Researcher: The target is a putative pterin-4-alpha-carbinolamine dehydratase from Colwellia psychrerythraea: MTVQSNNKLASQVCEACHVDAPKVSDEELKELIGLIPDWVPQVRDNVMMLEREYKFKNYKLAWAFANKVSELAESEFHHPSILLEWGKVTVTWWTHSIGGLHKNDFICAAKTDQLGD

The starting binder is a nanobody: QVQLQESGGGLVQAGGSLKLSCTASGLTFKYEGMGWFRQIARKKREFVASIGLLGIYINYLDSVKGRFIISRDDAKNTLYLQMNSLKPEDTAVYYCAAGRNRPRLTKPEDYDYWGQGTQVTVSS

Modelled complex:
Amino acid sequence: MTVQSNNKLASQVCEACHVDAPKVSDEELKELIGLIPDWVPQVRDNVMMLEREYKFKNYKLAWAFANKVSELAESEFHHPSILLEWGKVTVTWWTHSIGGLHKNDFICAAKTDQLGD
Amino acid sequence: QVQLQESGGGLVQAGGSLKLSCTASGLTFKYEGMGWFRQIARKKREFVASIGLLGIYINYLDSVKGRFIISRDDAKNTLYLQMNSLKPEDTAVYYCAAGRNRPRLTKPEDYDYWGQGTQVTVSS
């Protein structure tokens, strides 16, 4: 069921997000996070973010995945932080212009999951 | 600066119930992952239960599943542990803890802040 729910989010396109856009509410976050259960909401410097660690057998595979995430970010015009380490990529989505989470972050997290399939 | 204060401990007969509370100050409670640990007779602290932000990551020690219920009230900055069907082996000092939200908050190392503990004694 989780994969089918991710497909619904993953089929959406990120939209423009103005600085006046409201952050997702606590109720929205709880619902949306259920569609991307491998992603963890976290707060850094008072900014709510979505984070997932992906593990790989070596640096080359991790590097290839990080490149796929970068390509996704360019195609959506919405960009995460990407931490590339030997055997691990940490992807963190948030919307800088509003200092928190927008639906775009959940859409991009779901699309990131499909890159790891 | 960060304070976690437990209450609700005491003496209870086997089969009885207690509800523990933990009030938090000095942190943004709703962003924290919260947990209960217990310590029996100079043993290492044992994980009891944890709950993530908005209740999305609930975990229990196997021996308390079905008897204990963790919950949180973010409006009151309060963590709860409802303990039902208590057994003498549940006798311990119970500690409230707070740390960064994670799906698995089952180790003491996952937590940054700790309360001073409240004694629960279950008589047979």
């Amino acid at each position: 069921m989780t994969v089918q729910s991710n497909n619904k989010l993953a089929s959406q396109v990120c939209e423009a997000c103005h600085v006046d856009a409201p952050k997702v509410s606590d109720e929205e976050l709880k619902e949306l996070i259920g569609l991307i259960p491998d992603w963890v909401p976290q707060v850094r410097d008072n900014v709510m973010m979505l984070e997932r660690e992906y593990k790989f057998k070596n640096y080359k595979l991790a590097w290839a995945f990080a490149n796929k995430v970068s390509e996704l970010a360019e195609s959506e015009f919405h960009h995460p932080s990407i931490l590339l380490e030997w055997g691990k990529v940490t992807v963190t989505w948030w919307t800088h212009s509003i200092g928190g989470l927008h639906k775009n972050d959940f859409i991009c997290a779901a699309k990131t999951d499909q890159l790891g399939d | 600066q960060v304070q976690l204060q437990e209450s609700g401990g005491g003496l209870v007969q086997a089969g009885g119930s207690l509800k523990l509370s933990c009030t938090a100050s000095g942190l943004t409670f709703k962003y924290e992952g919260m947990g209960w640990f217990r310590q029996i007779a100079r043993k290492k602290r044992e994980f009891v239960a944890s709950i993530g932000l908005l209740g999305i990551y609930i975990n229990y020690l196997d021996s308390v599943k079905g008897r204990f219920i963790i919950s949180r009230d973010d409006a009151k900055n309060t963590l709860y542990l409802q303990m039902n069907s208590l057994k003498p082996e549940d006798t311990a000092v119970y500690y409230c803890a707070a740390g960064r939200n994670r799906p698995r908050l089952t180790k003491p190392e996952d937590y940054d802040y700790w309360g001073q503990g409240t004694q629960v004694t279950v008589s047979s």

How does it sit?

Modeller: Every structure and binding outcome here is a computed prediction, not a measurement. Numbering is sequential along each chain, with no antibody scheme.

In the binder's CDR1 loop, Lys30 forms a salt bridge with target Asp26, and Tyr31 lies against target Val43 and Met48. In CDR2, Leu53, Ile56 and Tyr57 gather around target Pro41, while Leu54 meets target Asp26 and Leu29. From CDR3, Arg100, Asn101 and Pro103 engage the target strand from Val40 to Arg44.

Researcher: The first trial is Tyr31Asp. What comes of removing that ring from target Val43 and Met48?

Modeller: Predicted affinity increases, so this becomes the reference, the best design so far and the base for further edits. Asp31 keeps only the Val43 contact. Elsewhere, binder Leu54 and Tyr57 gain hydrogen bonds to target Lys30 and Pro37 respectively, while binder Arg100 loses one to target Gln42. The benefit may come from the loops resettling.

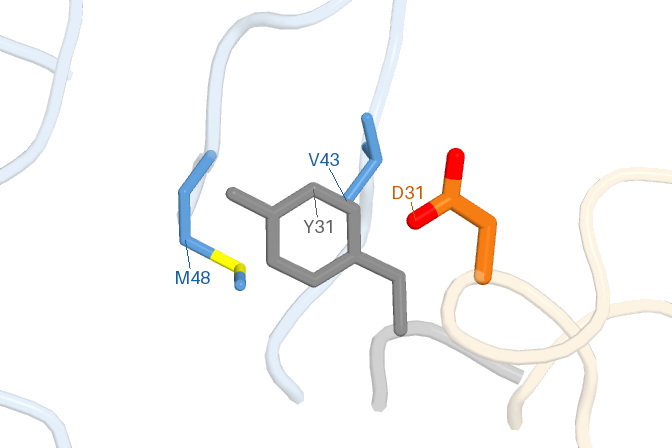
Tyr31Asp near target Val43 and Met48, with the old side chain gray, the new one orange and target residues blue. Each close-up shows one of several predicted models, with close polar atoms joined by dashes; the text follows the consensus of the predictions, so the two can differ.

Researcher: Next is Asp31Phe/Leu54Tyr/Arg102Leu. Asp31 touches target Val43, Leu54 rests on target Asp26 and Leu29, and Arg102 grazes target Val40 and Glu53.

Modeller: Computed binding drops sharply, and no reliable pose emerges. The aromatic rings may crowd the interface, but the three effects cannot be separated.

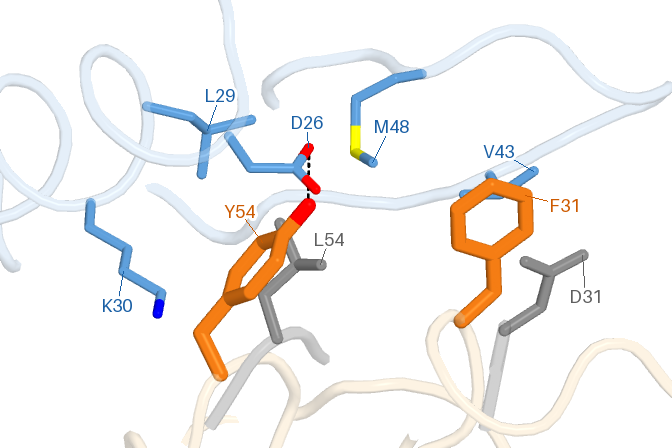
Leu54Tyr and Asp31Phe with target Asp26, Leu29 and Val43.

Researcher: What about Ile56Thr/Asn101Ala/Pro103Ala? In the reference, Ile56 contacts target Lys30 and Ile33, Asn101 hydrogen-bonds to target Pro41 and Gln42, and Pro103 sits on target Val40.

Modeller: Together they are predicted to weaken binding greatly, leaving the binder's placement uncertain. Trimming two nonpolar contacts and a hydrogen-bonding amide at once probably removes too much support.

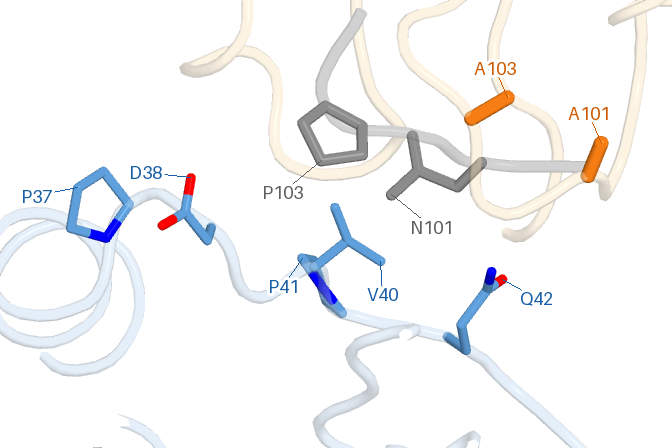
Asn101Ala and Pro103Ala, laid onto the reference pose, by target Val40, Pro41 and Gln42.

Researcher: And Asn101Ser alone? The asparagine's side chain bonds to the backbone of target Pro41, and its own backbone to target Gln42.

Modeller: Predicted affinity decreases. Serine only brushes target Val40, Pro41 and Gln42, and binder Arg100 loses a salt bridge with target Glu53. Serine can donate a hydrogen bond, but it seems too short to reach here.

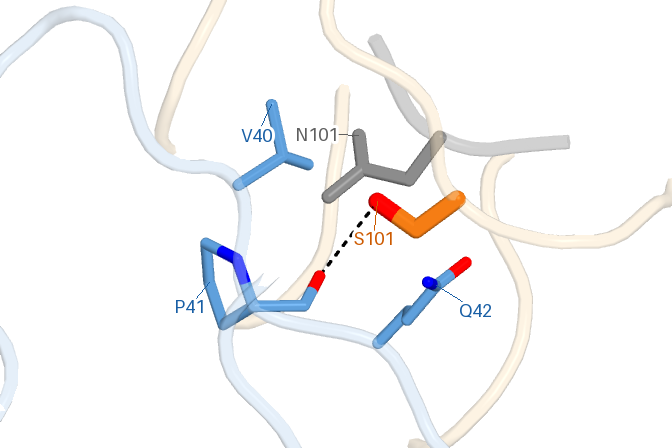
Asn101Ser beside target Val40, Pro41 and Gln42.

Researcher: Arg102Met replaces a CDR3 residue that only skims target Val40 and Glu53. How does it fare?

Modeller: Computed binding goes far down, with no dependable pose. Such light contacts do not explain so large a loss.

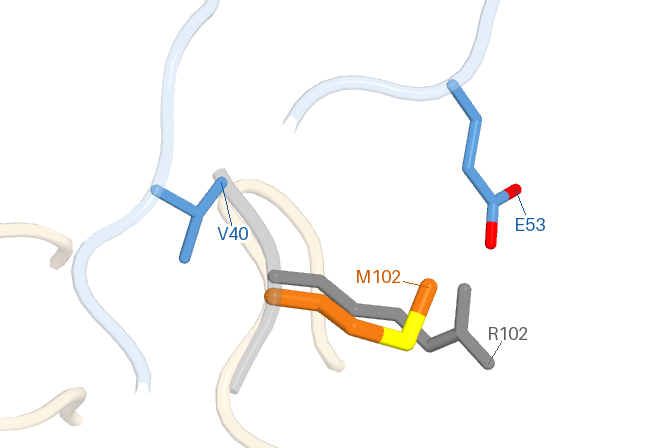
Arg102Met with target Val40 and Glu53.

Researcher: Then Arg100Asn. This arginine forms salt bridges with target Glu51 and Glu53, but also lies near the positive charge of target Arg44.

Modeller: The edit is predicted to weaken binding severely, and the binder cannot be placed with confidence. Pairing with the glutamates likely outweighs the repulsion, and short, neutral asparagine cannot replace it.

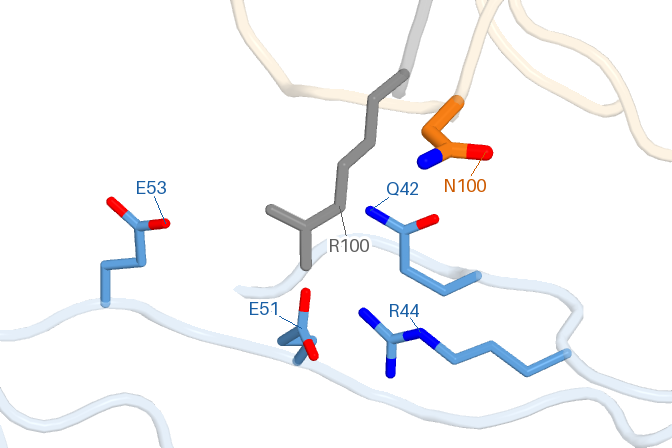
Arg100Asn among target Arg44, Glu51 and Glu53.

Researcher: What of Lys30Thr? In the reference, this binder lysine makes just a glancing contact with target Asn46.

Modeller: There is a large decrease in predicted affinity, and no trustworthy pose. The contacts offer no explanation, though charge or CDR1 shape might matter.

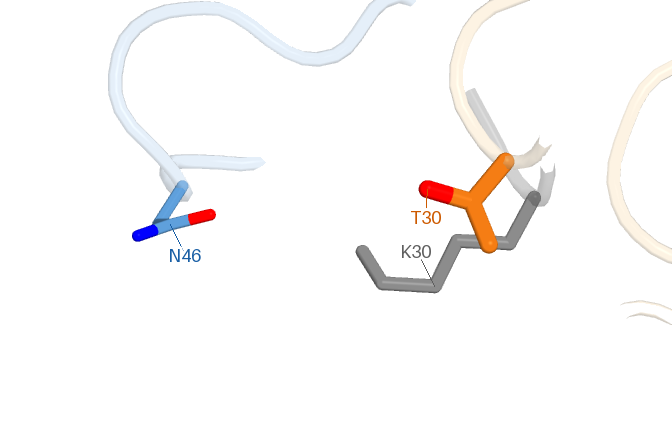
Lys30Thr near target Asn46.

Researcher: Leu53Ile/Leu54Phe/Arg100Tyr changes the leucine on target Pro41, the leucine on target Asp26 and Leu29, and the arginine paired with the glutamates.

Modeller: Computed binding falls steeply, and the pose is unresolved. Losing the arginine's charge could suffice, judging by Arg100Asn, but the reshaped CDR2 side chains may contribute.

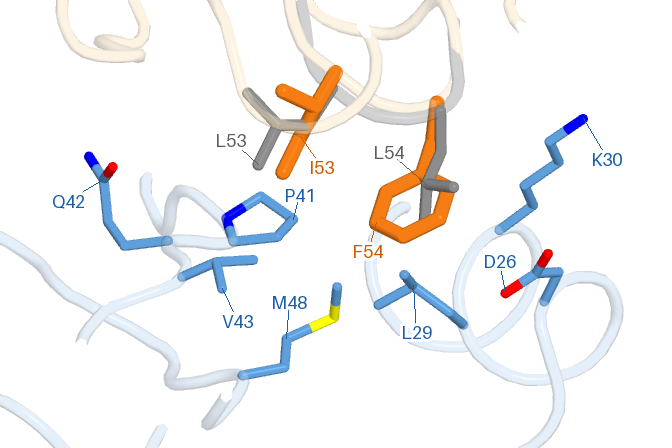
Leu54Phe and Leu53Ile with target Asp26, Leu29 and Pro41.

Researcher: How about Lys30Tyr/Leu54Tyr/Ile56Ala? Binder Lys30 hardly reaches target Asn46, while Leu54 and Ile56 cover the target helix at Asp26, Leu29, Lys30 and Ile33.

Modeller: Predicted affinity decreases greatly, without a credible pose. Enlarging one helix-facing side chain while shrinking the other may spoil the fit, though no edit is isolated.

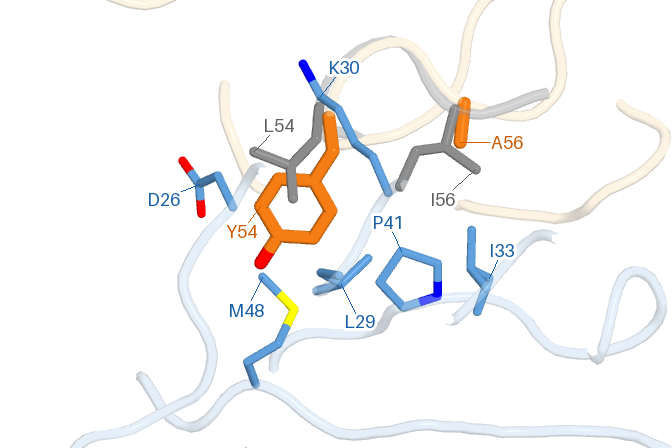
Leu54Tyr and Ile56Ala, laid onto the reference pose, by target Asp26, Leu29, Lys30 and Ile33.

Researcher: Ile56Leu moves a branch in the side chain lying against target Lys30 and Ile33. What follows?

Modeller: Computed binding goes down. Leu56 keeps only Ile33, binder Leu54 loses its backbone hydrogen bond to target Lys30, and binder Tyr57 no longer rests on target Trp39. Isoleucine's branch near the backbone apparently suits this helix better.

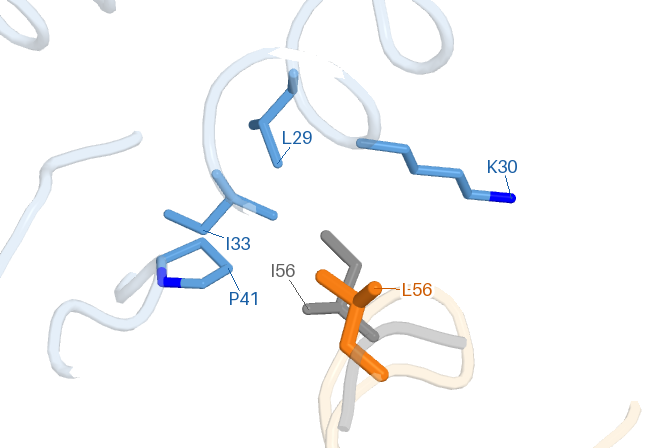
Ile56Leu beside target Lys30 and Ile33.

Researcher: Next comes Leu54Asn, where leucine lies on target Asp26 and Leu29 and bonds through its backbone to target Lys30.

Modeller: It is predicted to weaken binding markedly, and no convincing pose remains. Asparagine is similar in size but polar, which suggests that nonpolar contact with Leu29 matters.

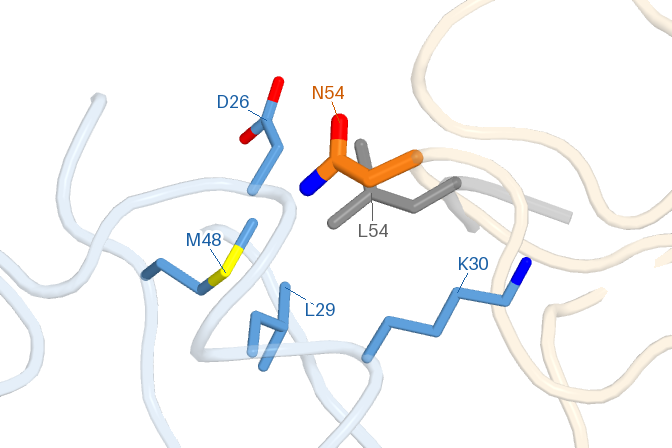
Leu54Asn with target Asp26, Leu29 and Lys30.

Researcher: And Tyr57Phe? The tyrosine hydrogen-bonds to the backbone of target Pro37 and Trp39, and leans on both and on target Val40.

Modeller: Predicted affinity decreases sharply, with the placement left in doubt. Phenylalanine lacks only the hydroxyl, so hydrogen bonding to this target loop is probably important.

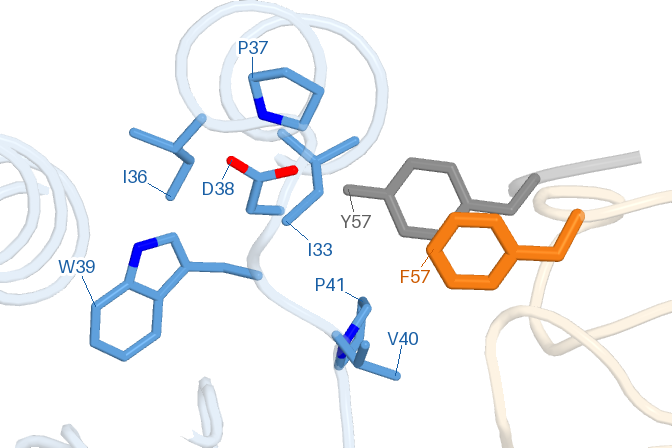
Tyr57Phe near target Pro37, Trp39 and Val40.

Researcher: Tyr57His replaces that same tyrosine at target Pro37, Trp39 and Val40. What happens?

Modeller: Computed binding goes up, making this the new reference. His57 keeps both backbone hydrogen bonds and still touches Pro37 and Val40, although binder Leu54 loses its bond to target Lys30. A smaller ring that retains polar groups may fit the loop more comfortably.

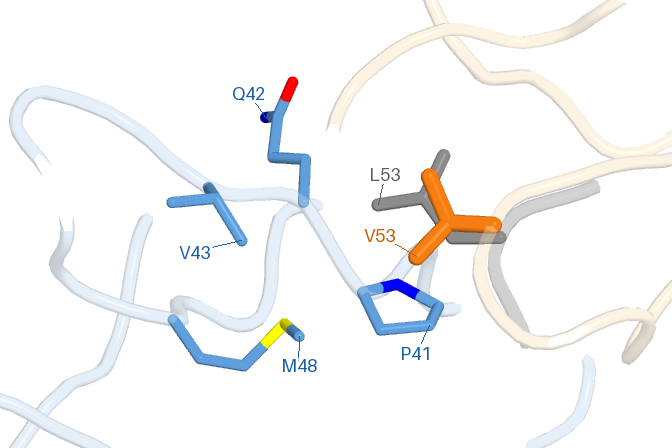
Leu53Val with target Pro41, Val43 and Met48.

Researcher: One trial comes just before that histidine edit, while the reference still has Tyr57: Leu53Val, shortening the leucine on target Pro41.

Modeller: Against that earlier reference, predicted affinity decreases heavily, and no firm pose is found. Valine may not reach the proline. It is dropped, so the design carried forward has Tyr31Asp/Tyr57His.

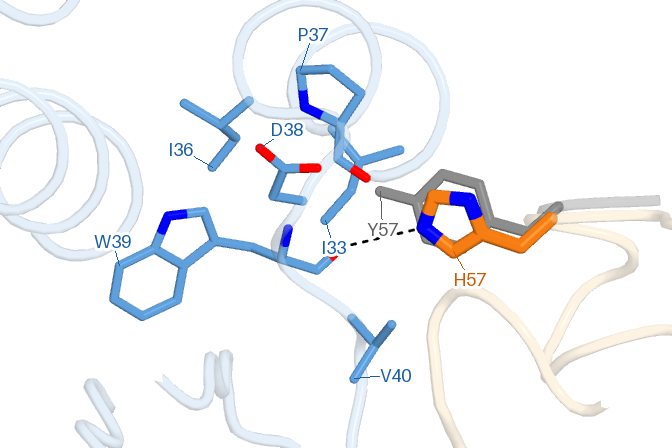
Tyr57His beside target Pro37, Trp39 and Val40.

Researcher: From there comes Lys30Arg/Gly55Asp/Arg102Gly. Binder Lys30 and Gly55 have no lasting target contact, while Arg102 now forms a salt bridge with target Glu53.

Modeller: The combination is predicted to strengthen binding, and all three edits join the reference. Arg30 just brushes target Asp26, Asp55 makes no steady contact, and Gly102 grazes target Val40. These contacts do not account for the gain, and no single edit can take the credit.

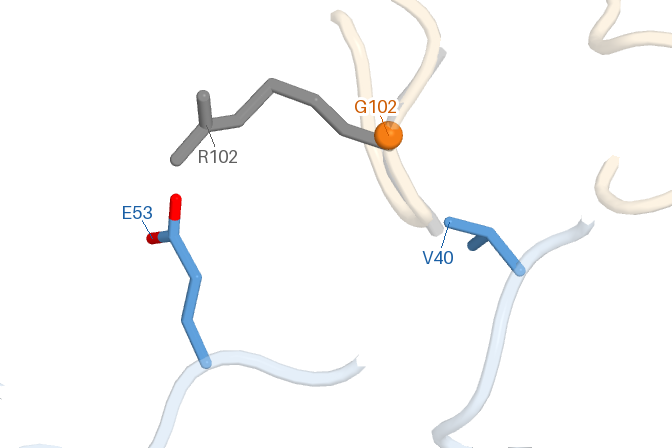
Arg102Gly with target Val40 and Glu53.

Researcher: What does Leu53Phe do, in place of the leucine on target Pro41?

Modeller: Computed binding goes down by a wide margin. Phe53 keeps Pro41 and adds target Met48, but binder Ile56 leaves target Lys30, and binder His57 loses its hydrogen bond to target Trp39. The larger ring probably displaces the rest of CDR2.

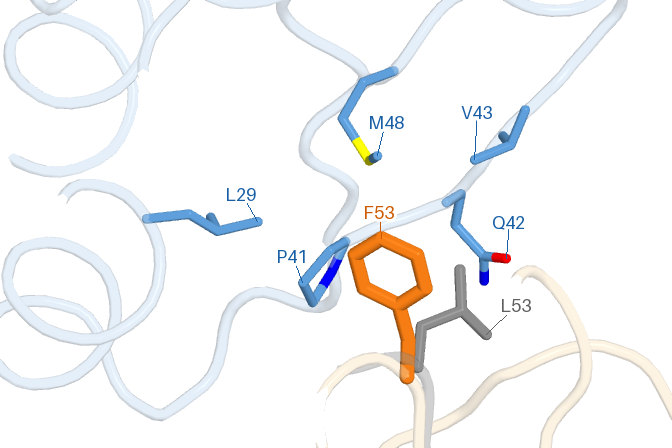
Leu53Phe near target Pro41 and Met48.

Researcher: Which design is best overall?

Modeller: The one carrying Lys30Arg/Tyr31Asp/Gly55Asp/Tyr57His/Arg102Gly. Its predicted binding is far stronger than the start's, with moderate confidence in the interface. Its sequence is: QVQLQESGGGLVQAGGSLKLSCTASGLTFRDEGMGWFRQIARKKREFVASIGLLDIHINYLDSVKGRFIISRDDAKNTLYLQMNSLKPEDTAVYYCAAGRNGPRLTKPEDYDYWGQGTQVTVSS

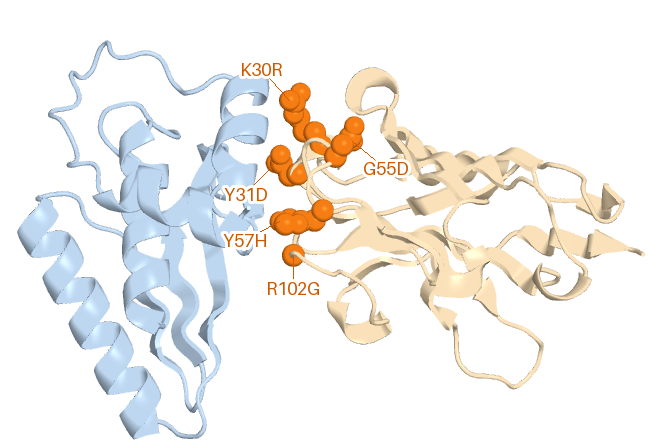
The final complex, with the target pale blue, the binder pale orange and side chains that differ from the start as orange spheres.

Researcher: So what does this target want from a binder?

Modeller: The predictions favor closely fitted aliphatic side chains in CDR2: Leu53 on target Pro41, and Leu54 and Ile56 along the target helix. Binder position 57 needs a ring that can hydrogen-bond to the backbone of target Pro37 and Trp39, with histidine ahead of tyrosine. In CDR1, Asp31 is preferred to tyrosine beside target Val43.

In CDR3, they favor Arg100 paired with target Glu51, Asn101 bonded to target Pro41 and Gln42, and Pro103 against target Val40. They argue against resizing binder position 53, making 54 polar, moving the branch at 56, removing hydrogen bonding at 57, neutralizing 100 or shortening 101. Threonine at 30 and methionine at 102 are also disfavored, so a lightly contacting position is not necessarily free to change.